# Designing a minibinder against a putative glutamate 5-kinase

The target was a putative glutamate 5-kinase from an unclassified Paenibacillus, possibly just one domain of it, and the binder was an 86-residue miniprotein.

Target sequence: MKKQWVSFHSQPQGSITVDEGAETALLTGGKSLLPAGIRGSEGDYHPGDVVEVRNLHQETIGRGVVNYAAWQVQAAAGLSSDEVRQRLDVSRIEVIHRDEWVPM

Starting binder sequence: DILKKLSVKELVKILRKLKKILEKVIKEYAKKKKSEDAKIRVKIAKIAIEFYKRALKRPKQDKKYLISSINDAINNINILLKKIKQ

Co-folded model of the target and the binder:
């Protein structure tokens, strides 16, 4: 089931590195990935693309559909939601919504 | 959307022009605004410039990617121009 969903979106266009707090929130808290928990980004992806999510040890913890372009993720990384709204024109604050993410 | 009717070649030409305009606007903004907020906004706009450069070097990108980049570039230009006036 997870593999079929991941295979449907199977070609990641890049990766996002998250801190320990965001890793816990994603794996155990059922929460969306917010900019404040992002520590790095790789690749040239666009809204709607699938990316790998990695922890600080570069271990893949899952995959998800991003709501941001890669340049927006790079610009938003580590910022609070208010700072992102102030400086970026994004349609959603969640970089990856909890319903569009699959742990691995 | 009007951009969807354009060819890839036309979209590349538009994005190239917008990138040059944004570069000029960044320079003008950086000369006039020196706050920490302004420095962060310049950094953000430069990050976008680097992504547009890559898009222009790889014309294999589909029209949706080019259209998204064009809309982003227009928005970045407008944000900085408004801030210059403030």
């Amino acid at each position: 089931m997870k593999k079929q969903w991941v295979s449907f979106h199977s070609q990641p266009q890049g990766s996002i590195t998250v801190d320990e707090g965001a890793e816990t929130a994603l794996l155990t808290g059922g929460k969306s990935l917010l900019p404040a928990g992002i520590r790095g980004s790789e690749g040239d992806y666009h809204p709607g693309d699938v990316v790998e999510v990695r922890n600080l040890h570069q271990e893949t913890i899952g995959r998800g559909v991003v709501n941001y372009a890669a340049w927006q993720v790079q610009a938003a990384a580590g910022l609070s939601s208010d700072e992102v709204r102030q400086r970026l024109d994004v349609s959603r604050i969640e970089v990856i919504h909890r319903d569009e993410w699959v742990p691995m | 959307d009007i951009l969807k009717k354009l060819s890839v070649k036309e979209l590349v030409k538009i994005l190239r022009k917008l990138k040059k305009i944004l570069e000029k606007v960044i320079k003008e903004y950086a000369k006039k605004k020196k706050s920490e907020d302004a420095k962060i906004r310049v950094k953000i706009a430069k990050i976008a410039i680097e992504f547009y450069k890559r898009a222009l070097k790889r014309p294999k990108q589909d029209k949706k990617y080019l259209i998204s980049s064009i809309n982003d570039a227009i928005n970045n230009i407008n944000i900085l121009l408004k801030k210059i006036k403030q």

The site included helical residues of the target, among them Ala70, Trp71, Gln74, Ala75, Gln86 and Arg87. It also took in Asp49 on a strand and loop residues such as Asp44, His46, Ala69, Leu88 and Asp89. The binder faced this surface with its second and third helices.

All structures and binding effects described here were computed, not measured. Each trial made one substitution in the reference, the best design up to that point, and was compared with it.

## Trial 1: Ile47 to Ser

Ile47, on the binder's second helix, lay against target Trp71, Gln74 and Ala75. With Ser in its place, the design ranked far lower and was discarded. The model found no reliable binding arrangement, probably because a small polar side chain could not cover this largely nonpolar patch.

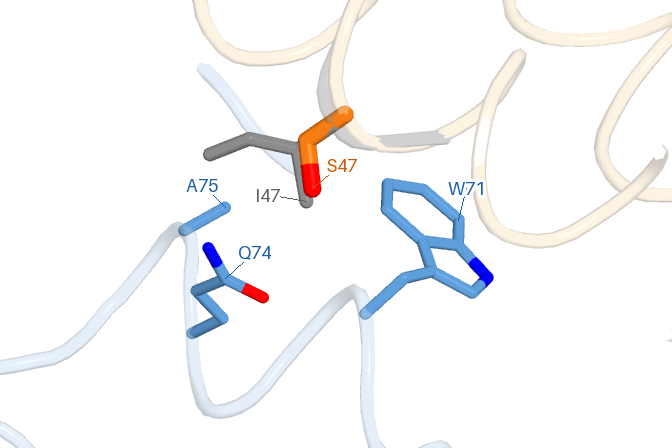
Binder Ile47 to Ser, overlaid on the earlier pose near target Trp71, Gln74 and Ala75, with the old side chain gray, the new one orange and target residues blue. Throughout, dashed lines are the polar contacts of just the one model drawn; the text counts only contacts that most of the models share.

## Trial 2: Leu80 to Ile

Leu80, on the binder's third helix, made no consistent contact with the target. The predicted effect of Ile was positive, and this variant became the reference. Ile80 also stayed clear of the target, while binder Arg41 lost its packing against target Arg87. The contacts did not explain the gain.

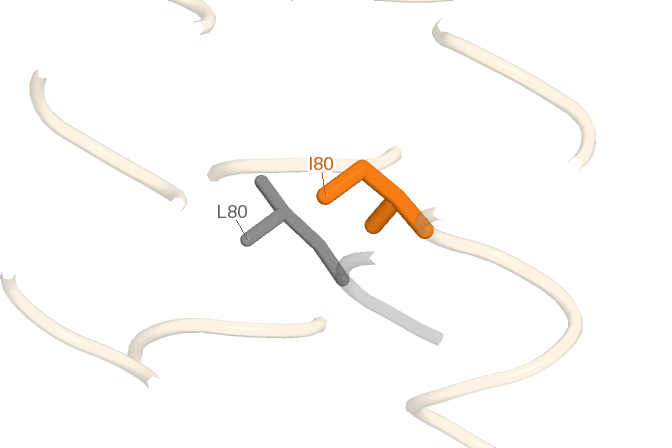
Binder Leu80 to Ile, with no target residue near enough to draw.

## Trial 3: Tyr65 to Trp

In the new reference, Tyr65 on the binder's third helix rested against target His46 and Asp49 and hydrogen-bonded to the latter. Trp was predicted to destabilize the complex greatly and was dropped. Its binding geometry was uncertain. The larger ring, lacking Tyr's hydroxyl, may have fitted poorly here.

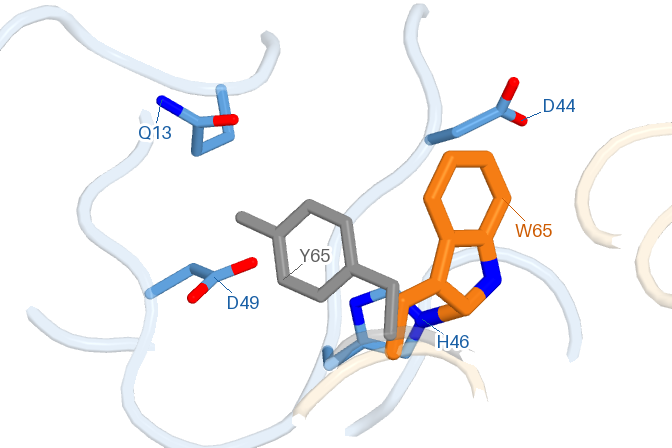
Binder Tyr65 to Trp, with target Gln13, Asp44, His46 and Asp49.

## Trial 4: Asn75 to Tyr

From the third helix, binder Asn75 formed a hydrogen bond with target Asp89. By the model, the Tyr variant was much less likely to bind, so Asn stayed. No dependable complex emerged. Tyr can also donate a hydrogen bond, but its long ring probably could not do so from the same position.

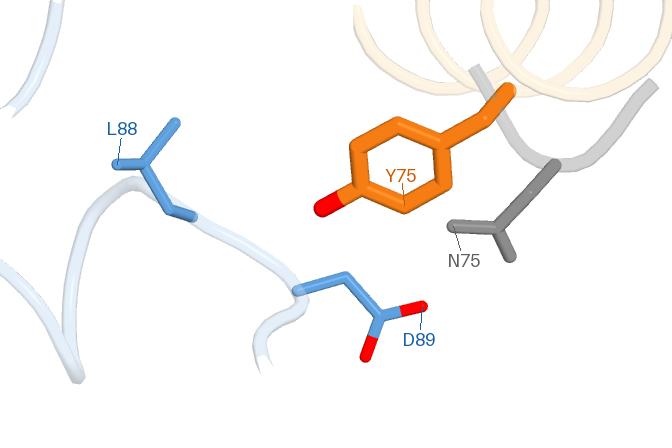
Binder Asn75 to Tyr, with target Leu88 and Asp89.

## Trial 5: Ala48 to Val

Ala48, on the binder's second helix, sat against target Trp71. Val ranked far lower and was not kept. The model could not place this variant with confidence, suggesting that the space beside the indole ring admitted a methyl group but not a branched side chain.

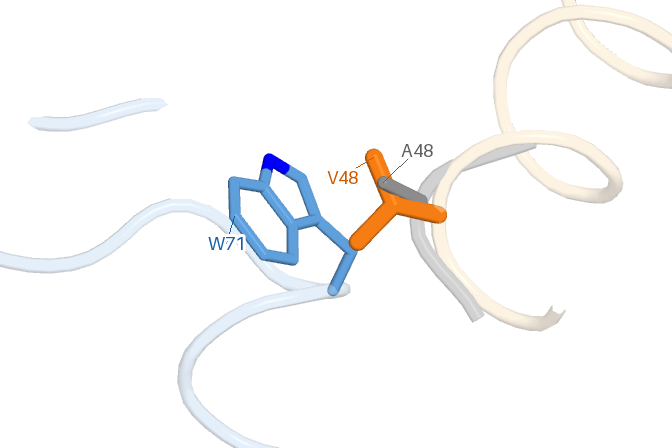
Binder Ala48 to Val, overlaid on the earlier pose beside target Trp71.

## Trial 6: Ile44 to Val

Binder Ile44, on the second helix, nestled among target Ala75, Arg87 and Leu88. Shortening it to Val had a strongly negative predicted effect, and the reference stood. No well-defined binding mode remained. Although Val is only one carbon smaller, it may have left this hydrophobic space underfilled.

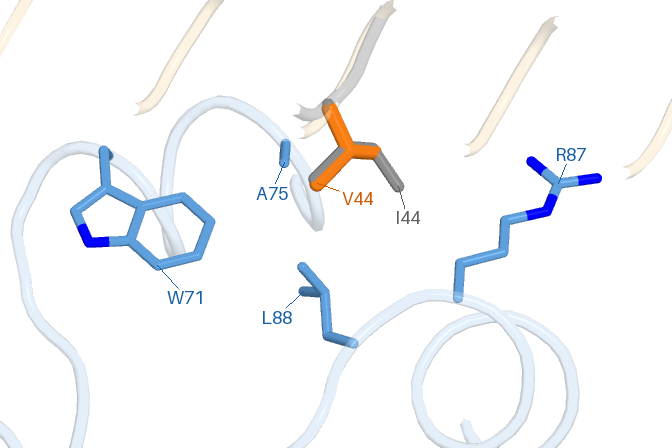
Binder Ile44 to Val, with target Trp71, Ala75, Arg87 and Leu88.

## Trial 7: Phe51 to Val

The ring of Phe51, on the binder's second helix, spanned target Asp44, His46, Ala70 and Trp71. Val was predicted to destabilize the complex severely and was rejected. The variant could not be positioned reliably, presumably because Val, though hydrophobic, lacked the breadth to bridge loop and helix.

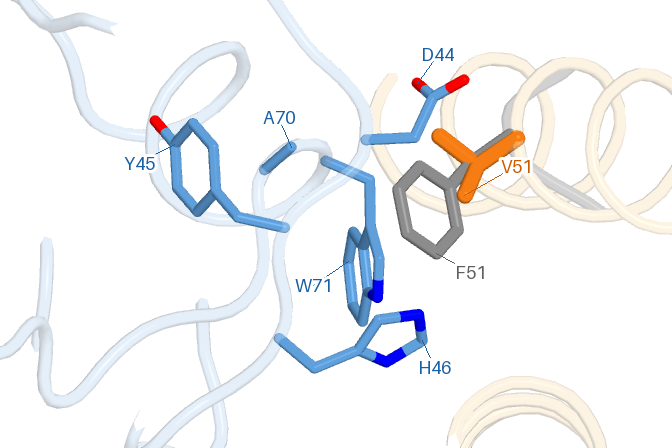
Binder Phe51 to Val, overlaid on the earlier pose near target Asp44, Tyr45, His46, Ala70 and Trp71.

## Trial 8: Arg54 to Ala

Arg54, on the binder's second helix, lay against target Asp44 and formed a salt bridge with it. The Ala variant ranked far lower and was set aside. Ala54 made no lasting target contact. Binder Arg58 now touched Asp44, but apparently could not make up for the lost charge pair.

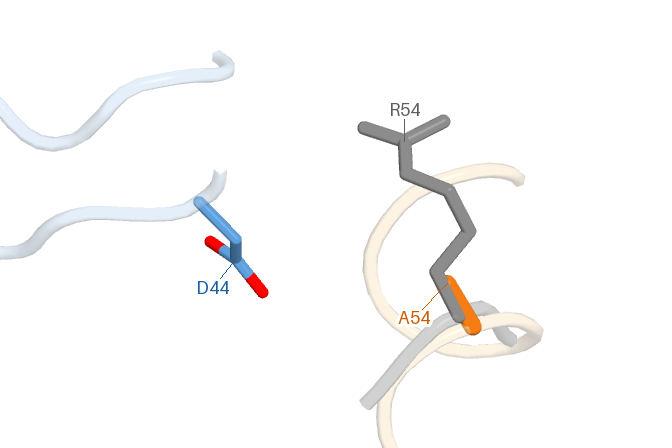
Binder Arg54 to Ala, with target Asp44.

## Trial 9: Ile44 to Trp

Binder Ile44, in contact with target Ala75, Arg87 and Leu88, was next replaced by Trp. The model judged this design much less likely to bind, and Ile was retained. No credible arrangement was found. Together with the Val result, this suggested a closely fitted space that tolerated neither shrinkage nor much added bulk.

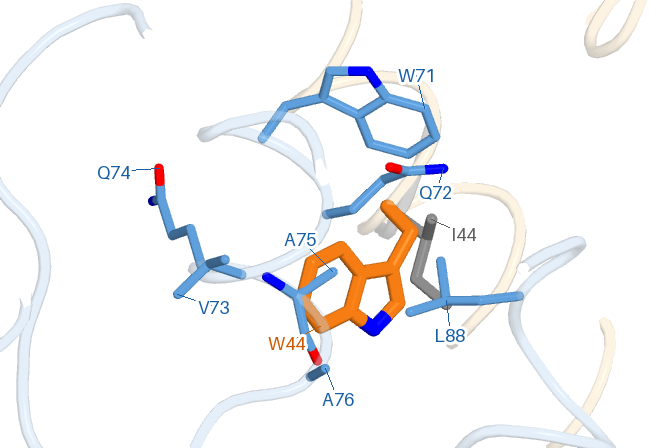
Binder Ile44 to Trp, overlaid on the earlier pose near target Trp71, Gln74, Ala75 and Leu88.

## Trial 10: Ala55 to Ser

Ala55, on the binder's second helix, had no regular partner on the target. Ser ranked higher and joined Ile80 in the reference. It grazed target His46, and binder Phe51 gained a contact with target Ala69. A small hydroxyl may have suited this polar edge, or the benefit may have come from reseating Phe51.

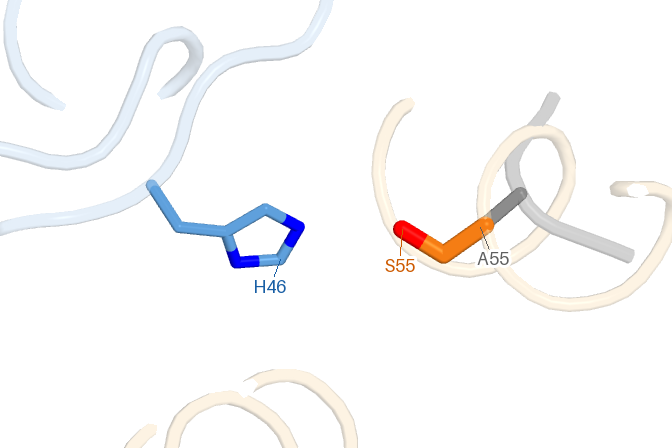
Binder Ala55 to Ser, with target His46.

## Trial 11: Ser69 to Asn

Binder Ser69, on the third helix, only brushed target His46. For Asn the predicted effect was strongly negative, so Ser remained. Yet Asn69 hydrogen-bonded to His46, and binder Arg58 gained a salt bridge with target Asp44. These contacts did not account for the loss, a reminder that extra polar bonds need not improve a design.

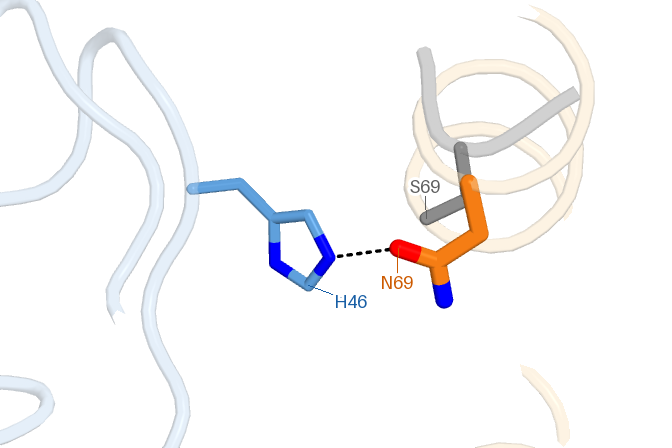
Binder Ser69 to Asn, with target His46.

## Trial 12: Asn76 to Leu

Asn76, on the binder's third helix, made marginal contact with target Trp71. Leu was predicted to stabilize the complex and was carried forward with Ile80 and Ser55.

Leu76 settled against Trp71, where a hydrocarbon side chain probably suited the indole better than an amide had. Binder Asp37 regained a salt bridge with target Arg87, and binder Arg41 packed against that arginine again. Binder Asp72, however, lost its hydrogen bond to Trp71.

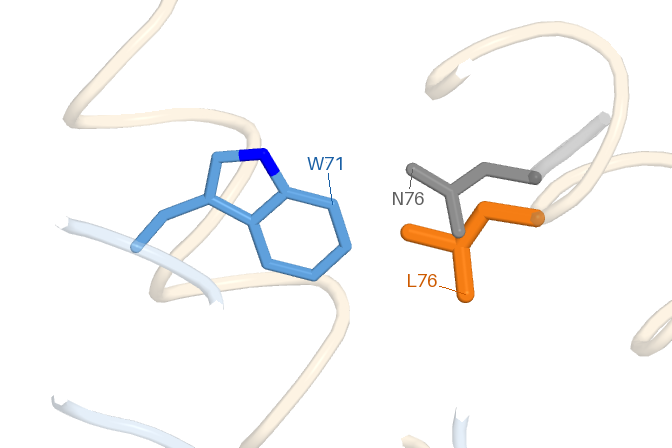
Binder Asn76 to Leu, with target Trp71.

## Trial 13: Glu50 to Gln

Glu50, on the binder's second helix, had no persistent target contact. The Gln variant ranked about level with the reference, which stayed unchanged. Gln50 likewise did not engage the target, so the charge here appeared to matter little.

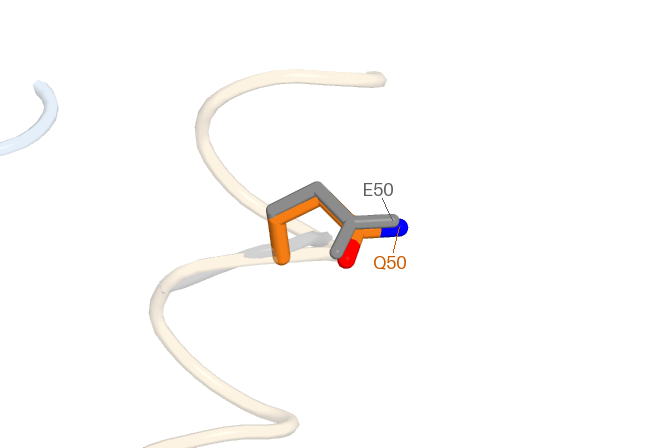
Binder Glu50 to Gln, with no target residue within drawing range.

## Trial 14: Tyr65 to Ser

Binder Tyr65 still touched target His46 and hydrogen-bonded to target Asp49. Ser made binding less likely, by the model, and was not adopted. It kept the His46 contact but lost Asp49. Binder Arg41 and Asn75 also stopped packing against target Arg87 and Asp89, respectively. Since Trp had also ranked lower, the position seemed to favor a hydroxyl held at Tyr's reach.

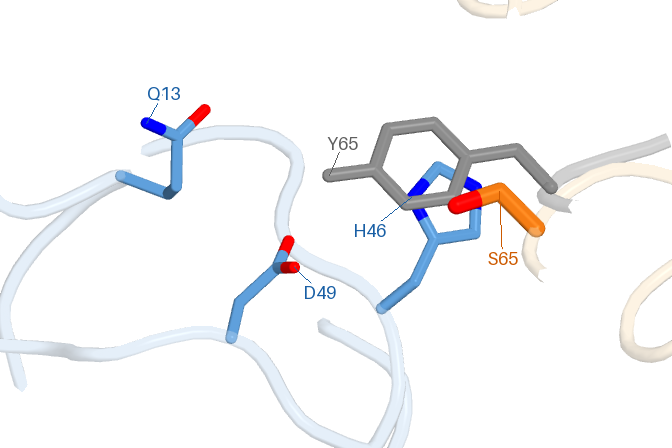
Binder Tyr65 to Ser, with target Gln13, His46 and Asp49.

## Trial 15: Arg54 to Tyr

Binder Arg54, the salt-bridge partner of target Asp44, was changed to Tyr. The predicted effect was large and negative, and Arg was kept.

Tyr54 touched Asp44 but could not form a salt bridge. Binder Phe51 lost contact with target His46 and Ala69, although binder Asp72 recovered its hydrogen bond to target Trp71. Both Ala and Tyr had removed the positive charge, the likeliest common cause of their losses.

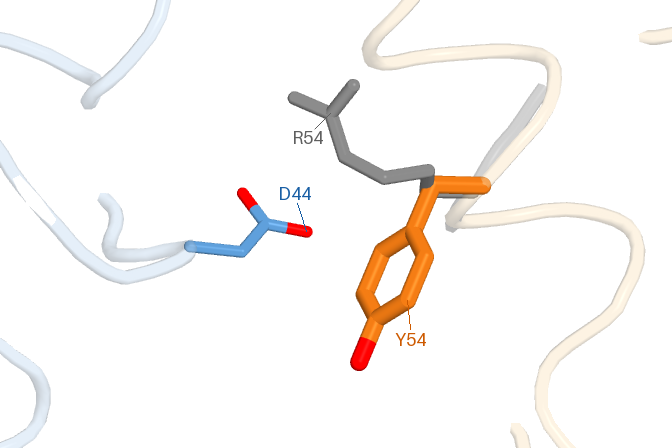
Binder Arg54 to Tyr, with target Asp44.

## Trial 16: Tyr52 to Lys

Tyr52, on the binder's second helix, touched target Trp71 only lightly. Lys ranked far lower and was discarded, and the model settled on no trustworthy complex. So slight a contact hardly explained this. The ring may have supported the binder's own fold, or a charge may have been unwelcome near Trp71.

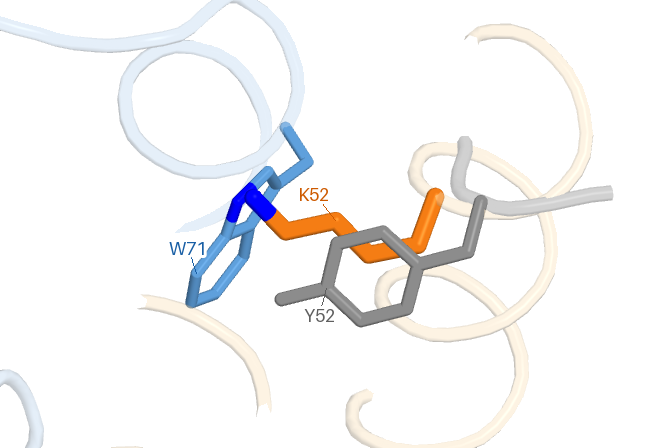
Binder Tyr52 to Lys, overlaid on the earlier pose beside target Trp71.

## Trial 17: Asp72 to Met

Binder Asp72, on the third helix, still lay against target Trp71, though without the hydrogen bond. Met was predicted to destabilize the complex greatly, so Asp stayed. The variant had no secure placement. Unlike at binder position 76, a hydrophobic side chain did not help, perhaps because Met was too long.

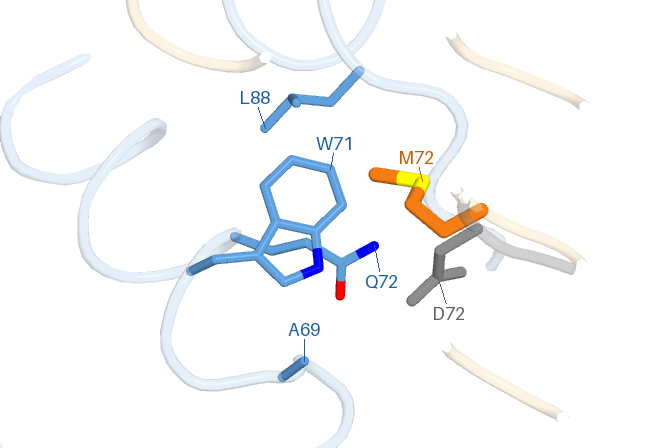
Binder Asp72 to Met, overlaid on the earlier pose near target Ala69, Trp71, Gln72 and Leu88.

## Trial 18: Asp72 to Lys

The same binder Asp72, beside target Trp71, was replaced by Lys. This design was far less likely to bind, by the model, and the reference held. Again no reliable arrangement appeared. Met and Lys are both longer than Asp and both lack its negative charge, so either difference could have been responsible.

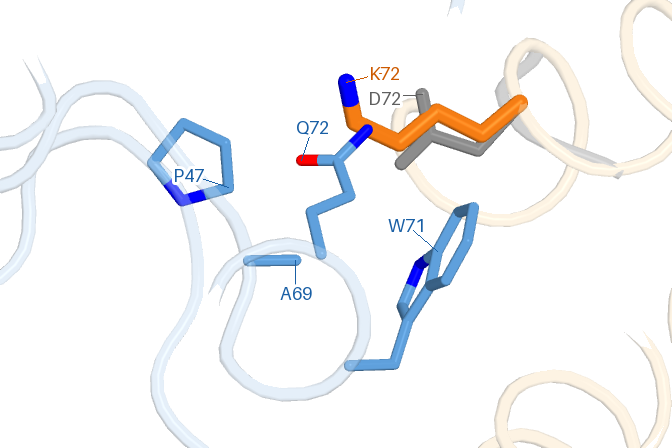
Binder Asp72 to Lys, overlaid on the earlier pose near target Pro47, Ala69, Trp71 and Gln72.

## The final design

The best design came from trial 12 and combined Leu80 to Ile, Ala55 to Ser and Asn76 to Leu. It ranked far higher than the starting design, and its interface was predicted with confidence.

Final binder sequence: DILKKLSVKELVKILRKLKKILEKVIKEYAKKKKSEDAKIRVKIAKIAIEFYKRSLKRPKQDKKYLISSINDAINLINIILKKIKQ

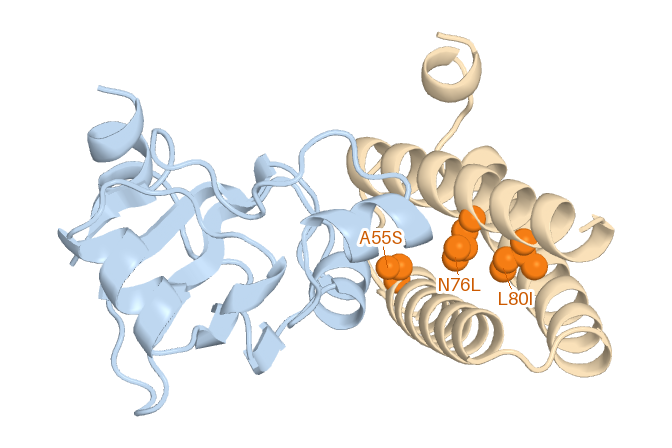
The final complex, with the target pale blue, the binder pale orange and side chains that differ from the start as orange spheres.

## What this target wants from a binder

The predictions favored a closely fitted, largely nonpolar surface around target Trp71 and Ala75. On the binder, this meant Ile at 44 and 47, a small Ala at 48, a broad Phe at 51 and Leu at 76, with Asp72 and Tyr52 left in place beside the indole.

Around this core, they favored polar partners of suitable charge and reach: binder Arg54 for target Asp44, binder Tyr65 for target His46 and Asp49, and binder Asn75 for target Asp89. Ser was preferred at binder positions 55 and 69, near target His46, and Ile at 80, away from the target. Binder Asp37, Ile40 and Arg41 engaged target Arg87, but were never varied.

The predictions argued against shrinking or enlarging the core side chains, removing the charge at binder position 54, placing long residues at 72 or putting a bulky ring at 75. The gains came where the original residue touched the target little or not at all, although such positions were not always safe to change.